A tyrosine near the end of the target's chain lies against the starting binder, touching its nonpolar side chains and hydrogen-bonding to its aspartates. The target is a polyketide cyclase from Bacteroidales, and the binder is a helical minibinder of 72 residues. All structures and binding effects described here are computed predictions and should not be taken as experimental results.

Target sequence: MSKQITSKHAVIAKRPYEIYMAFTDMRNFVNFLPEDRKEGVTADFDSISGTVQGIRLGVKVVSRVPYSEIAFESTESPVNFSFRLHFDDAEGGEATDFHIDLEAQLGSMMGMMIGGKLREAVDKLVDTLADAAQGKFPEGFDPSKYGAGKF

Starting binder, the first running best: SPLEIAIALLFVYLVLLVGVLSGNDEAARDFMSDDDEDFRRVARNSYAYLKYILNGDDDDEEVREALRYFRR

Predicted starting complex, target first:
């Protein structure tokens, strides 16, 4: 069963190109992980894949609209999915109106049970990403320990 | 940089989301056993939240902890 959702929108106080450039290179998704999470994960500019408990998980970029959107599809996954990140102009180009489109191929039981809950999960993801991009992290998280550039 | 951490958090959430959607709790738990305390806390609470939202898992203590952790 195919489930399609469009998330809530969040405004991020960064220009679209700043966010786009960080998300467009799949190597960035690995480089900022804690060291023990990097084992078994490989990435290049277009794709990232890894093995978790013998399960292959992979994603590749299938479309880029510079500074505006990036589309991804799963390459190896127990659940086939695709998603699209949108970085639209806000505040005259000084901020970003961010949202996510997601499509997931779910089993019939899961698809019927989940209802609108998948959107709730993705909305939470959008809020968390928007907060983190602006330096707002959960209580106790010390961002100064991270983010030394490896680019 | 905050943006670099946001990227890492996206990856963490996607792995956990796939784990919940596929019903593969062992893979998700293995991913959450990170030595980095800050990321481990985020991952554990995110996983509890996702299981609550997506599966109706009603382990009330873990859910209550996750909800407190993500107060907004």
């Amino acid at each position: 069963m195919s489930k399609q959702i469009t998330s809530k929108h969040a405004v991020i106080a960064k220009r679209p190109y700043e966010i786009y450039m960080a998300f467009t290179d799949m190597r960035n998704f690995v480089n900022f992980l804690p060291e023990d999470r990097k084992e078994g994960v490989t990435a290049d500019f277009d794709s990232i894949s890894g093995t978790v408990q013998g399960i292959r998980l992979g994603v590749k970029v299938v479309s880029r609209v510079p500074y505006s959107e990036i589309a991804f599809e799963s390459t190896e996954s127990p659940v086939n999915f695709s998603f699209r990140l949108h970085f639209d102009d806000a505040e005259g180009g000084e901020a970003t109106d961010f949202h996510i489109d997601l499509e997931a191929q779910l089993g019939s039981m899961m698809g019927m049970m989940i209802g609108g809950k998948l959107r709730e999960a993705v909305d939470k993801l959008v809020d968390t990403l928007a907060d983190a991009a602006q330096g707002k992290f959960p209580e106790g998280f010390d961002p100064s320990k991270y983010g030394a550039g490896k680019f | 940089s905050p943006l670099e951490i946001a990227i890492a958090l996206l990856f963490v959430y996607l792995v956990l989301l796939v784990g919940v959607l596929s019903g593969n709790d062992e893979a998700a738990r293995d991913f959450m056993s990170d030595d980095d305390e800050d990321f481990r806390r985020v991952a554990r609470n995110s996983y509890a939240y996702l299981k609550y939202i997506l599966n109706g898992d009603d382990d009330d203590e873990e859910v209550r902890e996750a909800l407190r952790y993500f107060r907004r």

## Design 1

Is the L50D variant predicted to retain, exceed, or fall short of the binding of the running best? It falls short.

The binder's Leu50, in helix 3, only grazes the target's Ala121, yet with aspartate there the binder cannot be placed reliably. So slight a contact does not explain the result. A charge in place of leucine may disturb the binder's own packing.

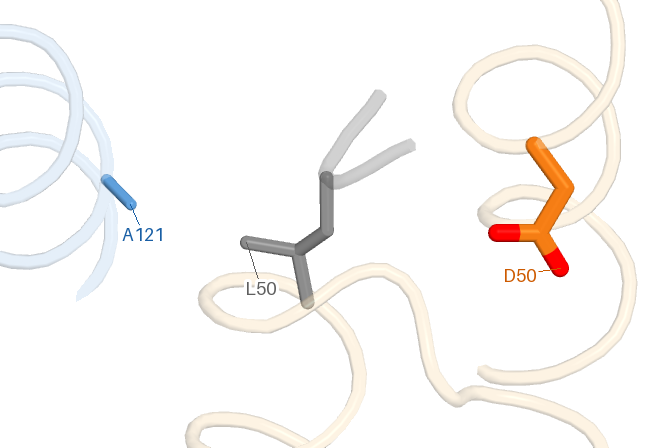
L50D laid onto the earlier design's pose near the target's Ala121, with the old side chain gray, the new one orange and target residues blue. These views use one predicted model apiece and draw its polar contacts as dashes; the text counts only contacts that most of the models share.

## Design 2

What is V20E + S33N + F39V likely to do to binding? It is predicted to diminish it.

In the running best, Val20 brushes the target's Met110, Ser33 makes a backbone hydrogen bond to its Arg37, and Phe39 rests on its Pro34, Phe141 and Tyr146. The variant has no dependable pose. Losing the ring from helix 3 is a plausible cause, but the three mutations are not tested separately.

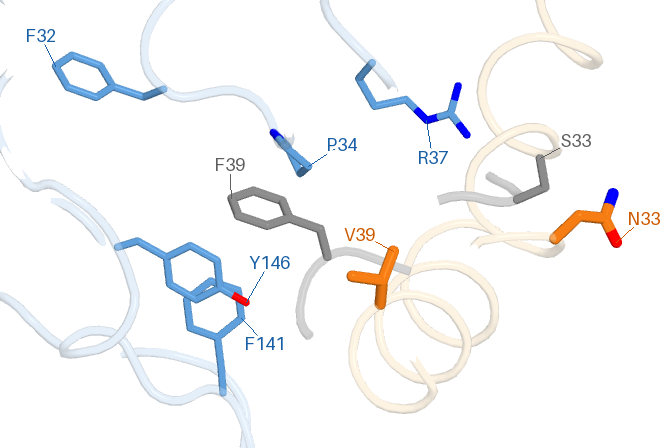
F39V and S33N laid onto the earlier design's pose, with the target's Pro34, Arg37, Phe141 and Tyr146.

## Design 3

With I7A, is modelled binding to the target tightened or loosened? Loosened, by the look of it.

The binder's Ile7, in helix 1, fits against the target's Ala22, Phe23, Asn28 and Phe29. With alanine, no convincing complex emerges, which suggests that this version of the binder cannot spare the nonpolar bulk.

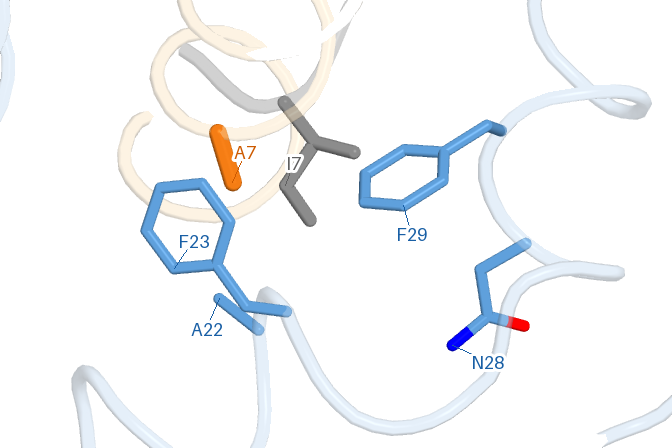
I7A beside the target's Ala22, Phe23, Asn28 and Phe29.

## Design 4

Does the D38N variant lose predicted affinity for the target? Yes, a loss is expected.

The binder's Asp38, in helix 3, forms a salt bridge with the target's Lys145 and hydrogen bonds to its Tyr146 and the backbone of its Asp142. Asparagine is similar in shape but neutral, and the variant's placement is uncertain, so the charge probably helps hold this target loop.

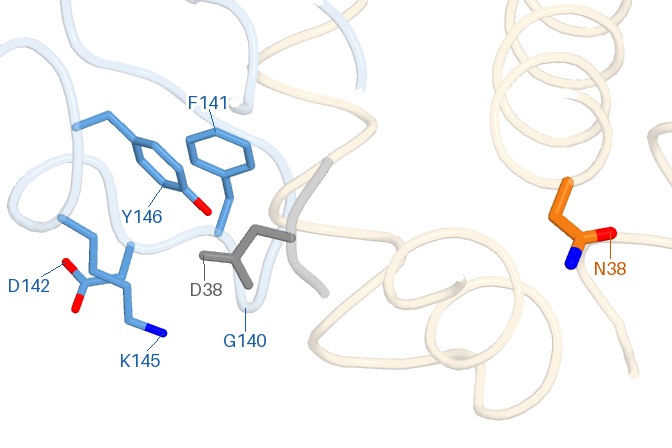
D38N laid onto the earlier design's pose, with the target's Phe141, Asp142, Lys145 and Tyr146.

## Design 5

Should P2V + A6G + D34A retain, exceed, or fall short of the running best's computed binding? It falls short.

Before the change, the binder's Pro2 touches the target's Gly135 and Phe137, Ala6 sits on the target's Ala132, and Asp34 pairs with the target's Arg37. Afterward, no pose is trustworthy. Glycine may loosen helix 1, and alanine cannot form the salt bridge, but no single mutation can be blamed.

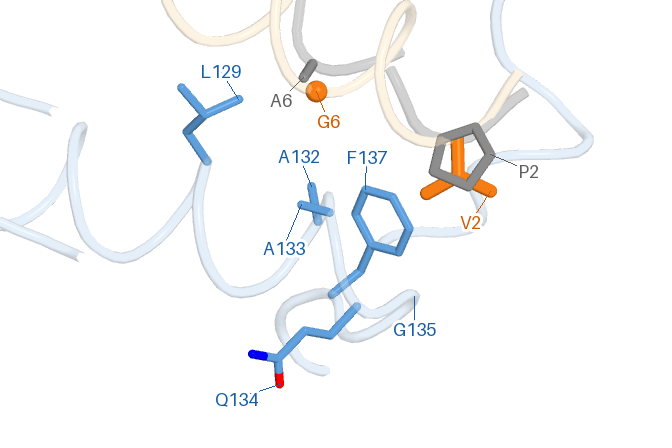
P2V and A6G near the target's Ala132, Ala133, Gly135 and Phe137.

## Design 6

What is G19F likely to do to binding? It is predicted to enhance it greatly.

The binder's Gly19, in helix 1, has no side chain and no lasting contact with the target. Phenylalanine reaches Val52, Ile55 and Leu57 on the target's strands. Covering this nonpolar patch probably accounts for the gain, and replacing glycine may also steady the helix. G19F is carried forward in the new running best.

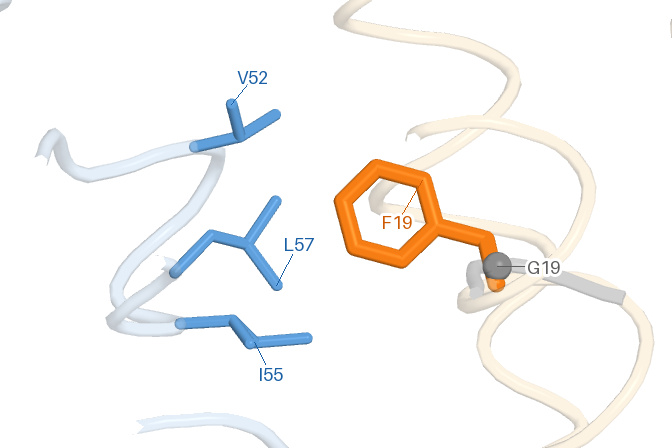
G19F with the target's Val52, Ile55 and Leu57.

## Design 7

With I7V, is predicted binding tightened or loosened? Seemingly neither.

Valine is one carbon smaller than the binder's Ile7, but it meets the same target residues: Ala22, Phe23, Asn28, Phe29 and Phe32. A smaller branched side chain appears sufficient here. With no gain, the running best keeps isoleucine.

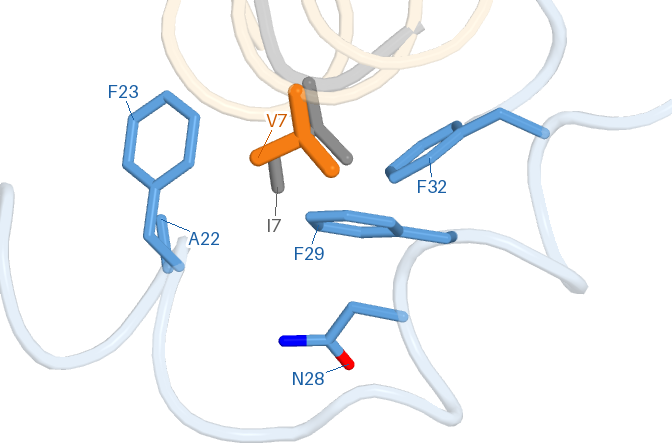
I7V with the target's Ala22, Phe23, Asn28, Phe29 and Phe32.

## Design 8

Does the S1G + E4R + I7A variant lose affinity for the target? No, predicted affinity is about the same.

The binder's Ala7 keeps only the target's Phe23 and Phe29 from isoleucine's contacts. Meanwhile, its Gly1 and Arg4 form backbone hydrogen bonds with the target's Phe151, and Arg4 lies against the target's Asn28 and Phe151, whereas Glu4 touches the target's Phe32.

I7A alone is harmful in the starting binder, so either these new contacts compensate or the binder's Phe19 makes the loss tolerable. None of the three mutations is kept.

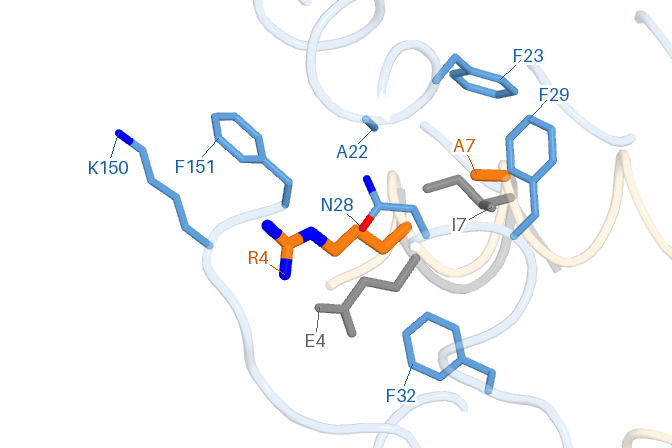
I7A and E4R with the target's Phe23, Asn28, Phe29, Phe32 and Phe151.

## Design 9

Is E4G + F11V + Y13K expected to retain, exceed, or fall short of the binding of the running best? It falls far short.

All three mutations lie in the binder's helix 1. Gly4 hardly reaches the target's Phe32, and Val11 keeps the target's Phe29 but loses its Leu33 and Ile48. Lys13 still touches the target's Leu125, while trading tyrosine's packing and hydrogen bond at the target's Ala121 for similar contacts with its Thr128. Thinner nonpolar packing and a more flexible helix may both contribute.

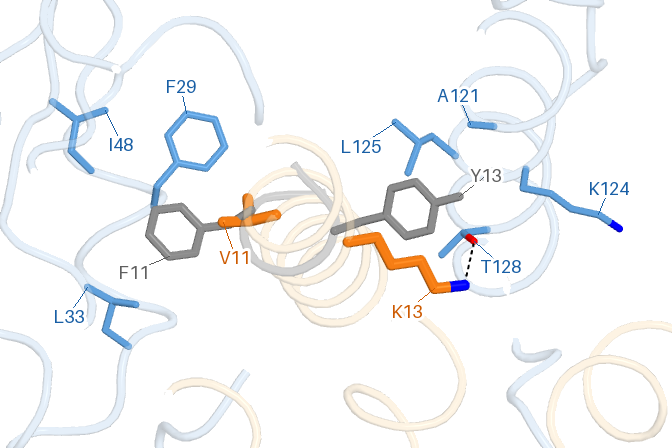
Y13K and F11V with the target's Phe29, Leu33, Ile48, Ala121, Leu125 and Thr128.

## Design 10

What is F11A + Y13H + F31Y likely to do to binding? It is expected to diminish it.

The binder's Ala11 scarcely reaches the patch that Phe11 covers, and His13 keeps the target's Leu125 but loses its Ala121. In helix 2, Tyr31 adds packing against the target's Arg37 and Gln53, while the binder's Asp30 loses its bonds to that arginine. As in design 9, shrinking position 11 and replacing Tyr13 look costly, though their effects cannot be separated.

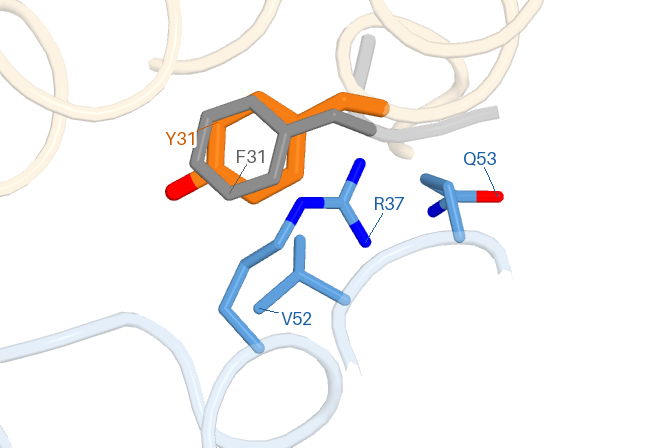
F31Y with the target's Arg37, Val52 and Gln53.

## Design 11

With S22F, is computed binding tightened or loosened? Loosened, it appears.

The binder's Ser22, at the end of helix 1, touches the target's Pro78. Phenylalanine keeps that contact and adds the target's Ile55, while the salt bridge from the binder's Asp30 to the target's Arg37 disappears. The local contacts do not explain the decline, though the ring may fit awkwardly at the helix end.

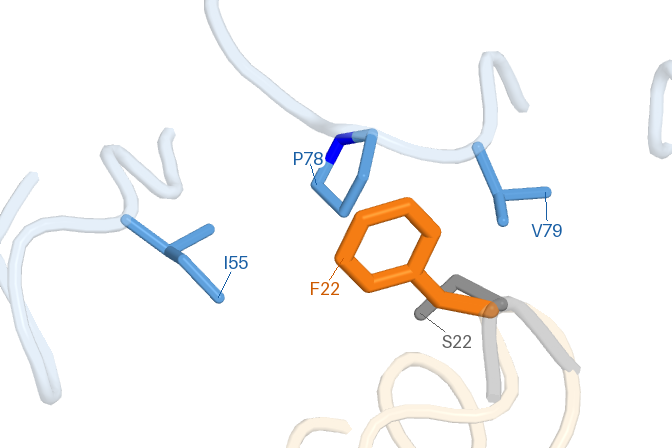
S22F with the target's Ile55, Pro78 and Val79.

## Design 12

Does the L9F + D34S + I53V variant lose affinity for the target? No, it is predicted to gain affinity.

The binder's Leu9, in helix 1, only skims the target, whereas Phe9 nestles among the target's Thr128, Ala132, Phe137, Pro138, Phe141 and Phe151. In a binder loop, Ser34 gives up a salt bridge with the target's Arg37 but replaces a like-charge approach to the target's Asp36 with a hydrogen bond. In helix 3, Val53 keeps the target's Lys117 and Glu120 and adds its Ala121.

The aromatic packing is an attractive explanation, although no variant isolates it. All three mutations pass into the new running best.

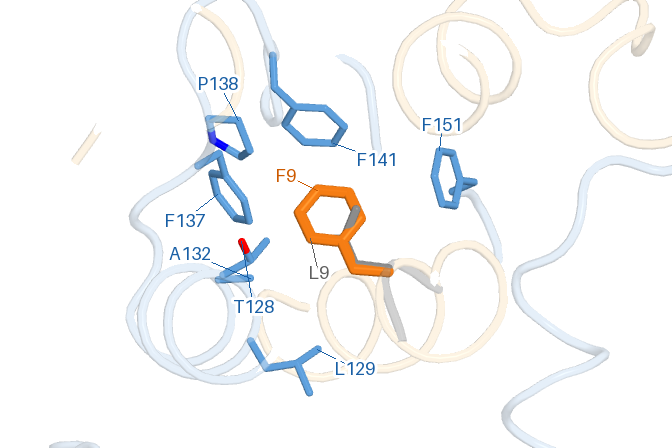
L9F with the target's Thr128, Ala132, Phe137, Pro138, Phe141 and Phe151.

## Design 13

Does L21Y + D30L + S33D retain, exceed, or fall short of the running best's predicted binding? It falls short.

The binder's Tyr21 reaches beyond the target's Leu106 to its Val79, Ile114 and Leu118, but the binder's Phe19 loses the target's Leu57. Leu30 and Asp33 each give up a hydrogen bond to the target's Arg37. Those losses, or a hydroxyl placed among nonpolar residues, may outweigh the added packing.

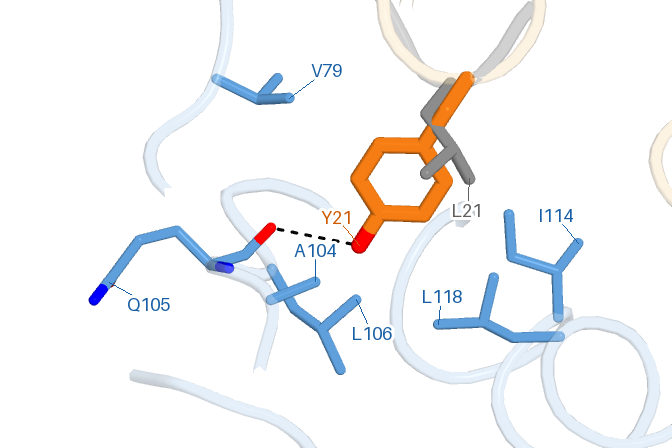
L21Y with the target's Val79, Leu106, Ile114 and Leu118.

## Design 14

What is V42F likely to do to binding? It is predicted to enhance it.

The binder's Val42, in helix 3, touches the target's Phe141 and Phe151. Phenylalanine keeps Phe141 and exchanges Phe151 for the target's Thr128. The binder's Asp36 and Asp38 also gain hydrogen bonds to the target's backbone at Gly147 and Asp142, respectively, so the larger side chain may help seat the target's tail. V42F joins the running best.

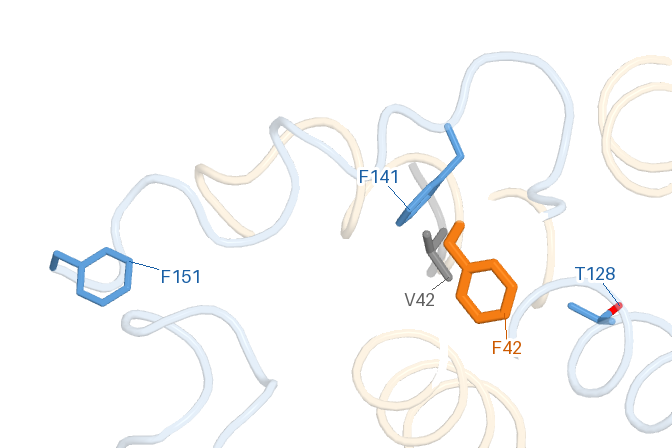
V42F with the target's Thr128, Phe141 and Phe151.

## Design 15

With P2A + E4R + D30E, is modelled binding tightened or loosened? Neither, by the look of it.

The binder's Ala2 keeps the target's Ala133 but loses its Gly135, and Arg4 keeps the target's Phe32 while adding its Gly149. The binder's Glu30 preserves the backbone hydrogen bond to the target's Arg37. Gains and losses elsewhere seem to balance, and the running best is unchanged.

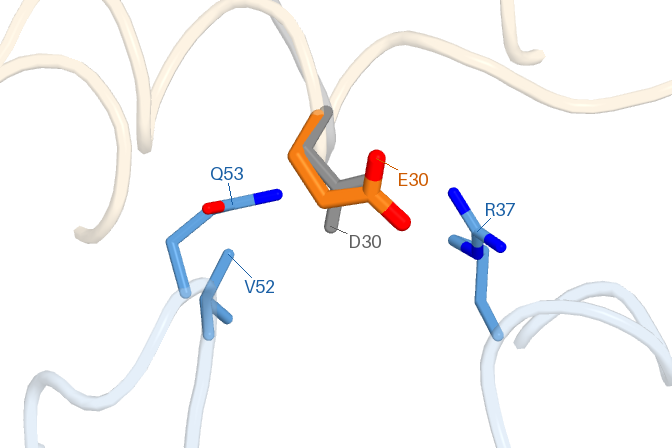
D30E with the target's Arg37, Val52 and Gln53.

## Design 16

Does the I5M + A6F + F9M variant lose affinity for the target? Yes, computed affinity drops.

In the binder's helix 1, Met5 adds the target's Tyr146, and Phe6 extends toward target residues including Ile12, Phe23 and Phe98. However, Met9 loses the ring's contacts with the target's Thr128, Phe137 and Phe141, and the binder's Leu3 loses the target's Ala22 and Ala133. Bulk at position 6 may shift the helix, or the missing ring at position 9 may matter more.

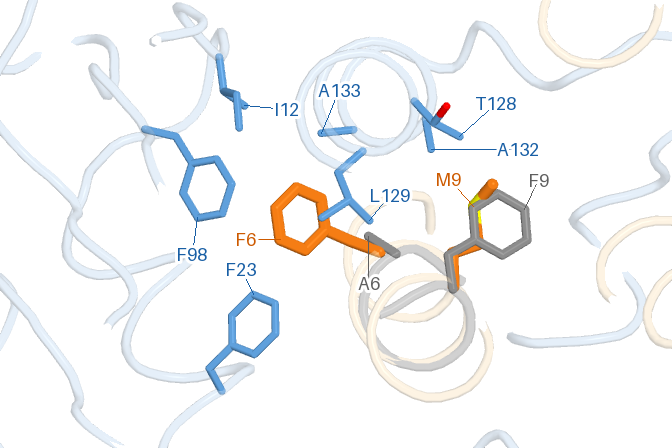
F9M and A6F with the target's Ile12, Phe23, Phe98, Thr128 and Ala132.

## Design 17

Is the R41N variant predicted to retain, exceed, or fall short of the binding of the running best? It retains it.

The binder's Arg41, in helix 3, touches the target's Gly140 and hydrogen-bonds to its backbone. Asparagine makes no lasting contact, so that bond appears to contribute little, perhaps because water can replace it. The mutation is not carried forward.

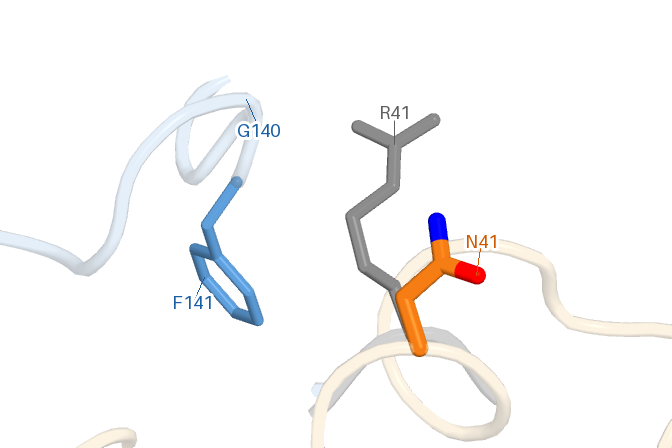
R41N with the target's Gly140 and Phe141.

## What the target wants

The best design overall comes from design 14 and carries L9F + G19F + D34S + V42F + I53V. It is predicted to bind far better than the starting binder, and its interface is modelled with confidence.

Final sequence: SPLEIAIAFLFVYLVLLVFVLSGNDEAARDFMSSDDEDFRRFARNSYAYLKYVLNGDDDDEEVREALRYFRR

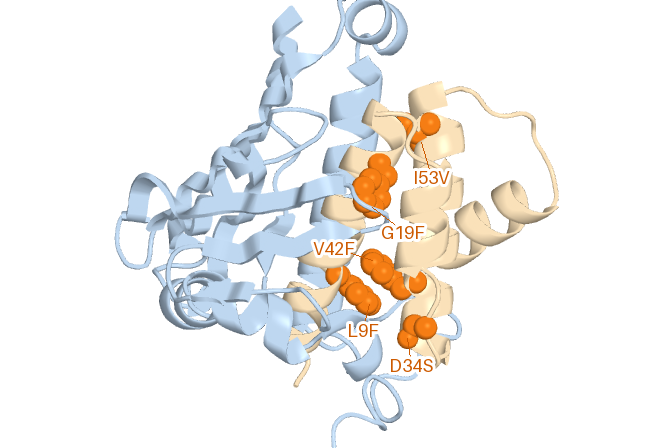
The whole final complex, with the target pale blue, the binder pale orange and the side chains that differ from the start as orange spheres.

The predictions favor a largely nonpolar helix 1 as the heart of the interface. The clearest preference is for phenylalanine at binder position 19, against the target's Val52, Ile55 and Leu57. Combined mutations also support keeping the binder's Phe9, Phe11 and Tyr13, while position 7 accepts either isoleucine or valine.

Along the target's tail, the predictions favor phenylalanine at binder position 42, aspartate at 38 and, less certainly, phenylalanine at 39. Binder positions 30 to 34 seem best kept polar, with hydrogen bonds to the target's Asp36 and Arg37. The binder's Arg41 appears dispensable.

They disfavor aspartate at binder position 50 and phenylalanine at 22. Designs with large rings at 6 or 21, or glycine at 4 or 6, also fare worse, though always alongside other mutations. Added bulk seems to pay where it covers nonpolar target surface while leaving the rest of the interface largely in place.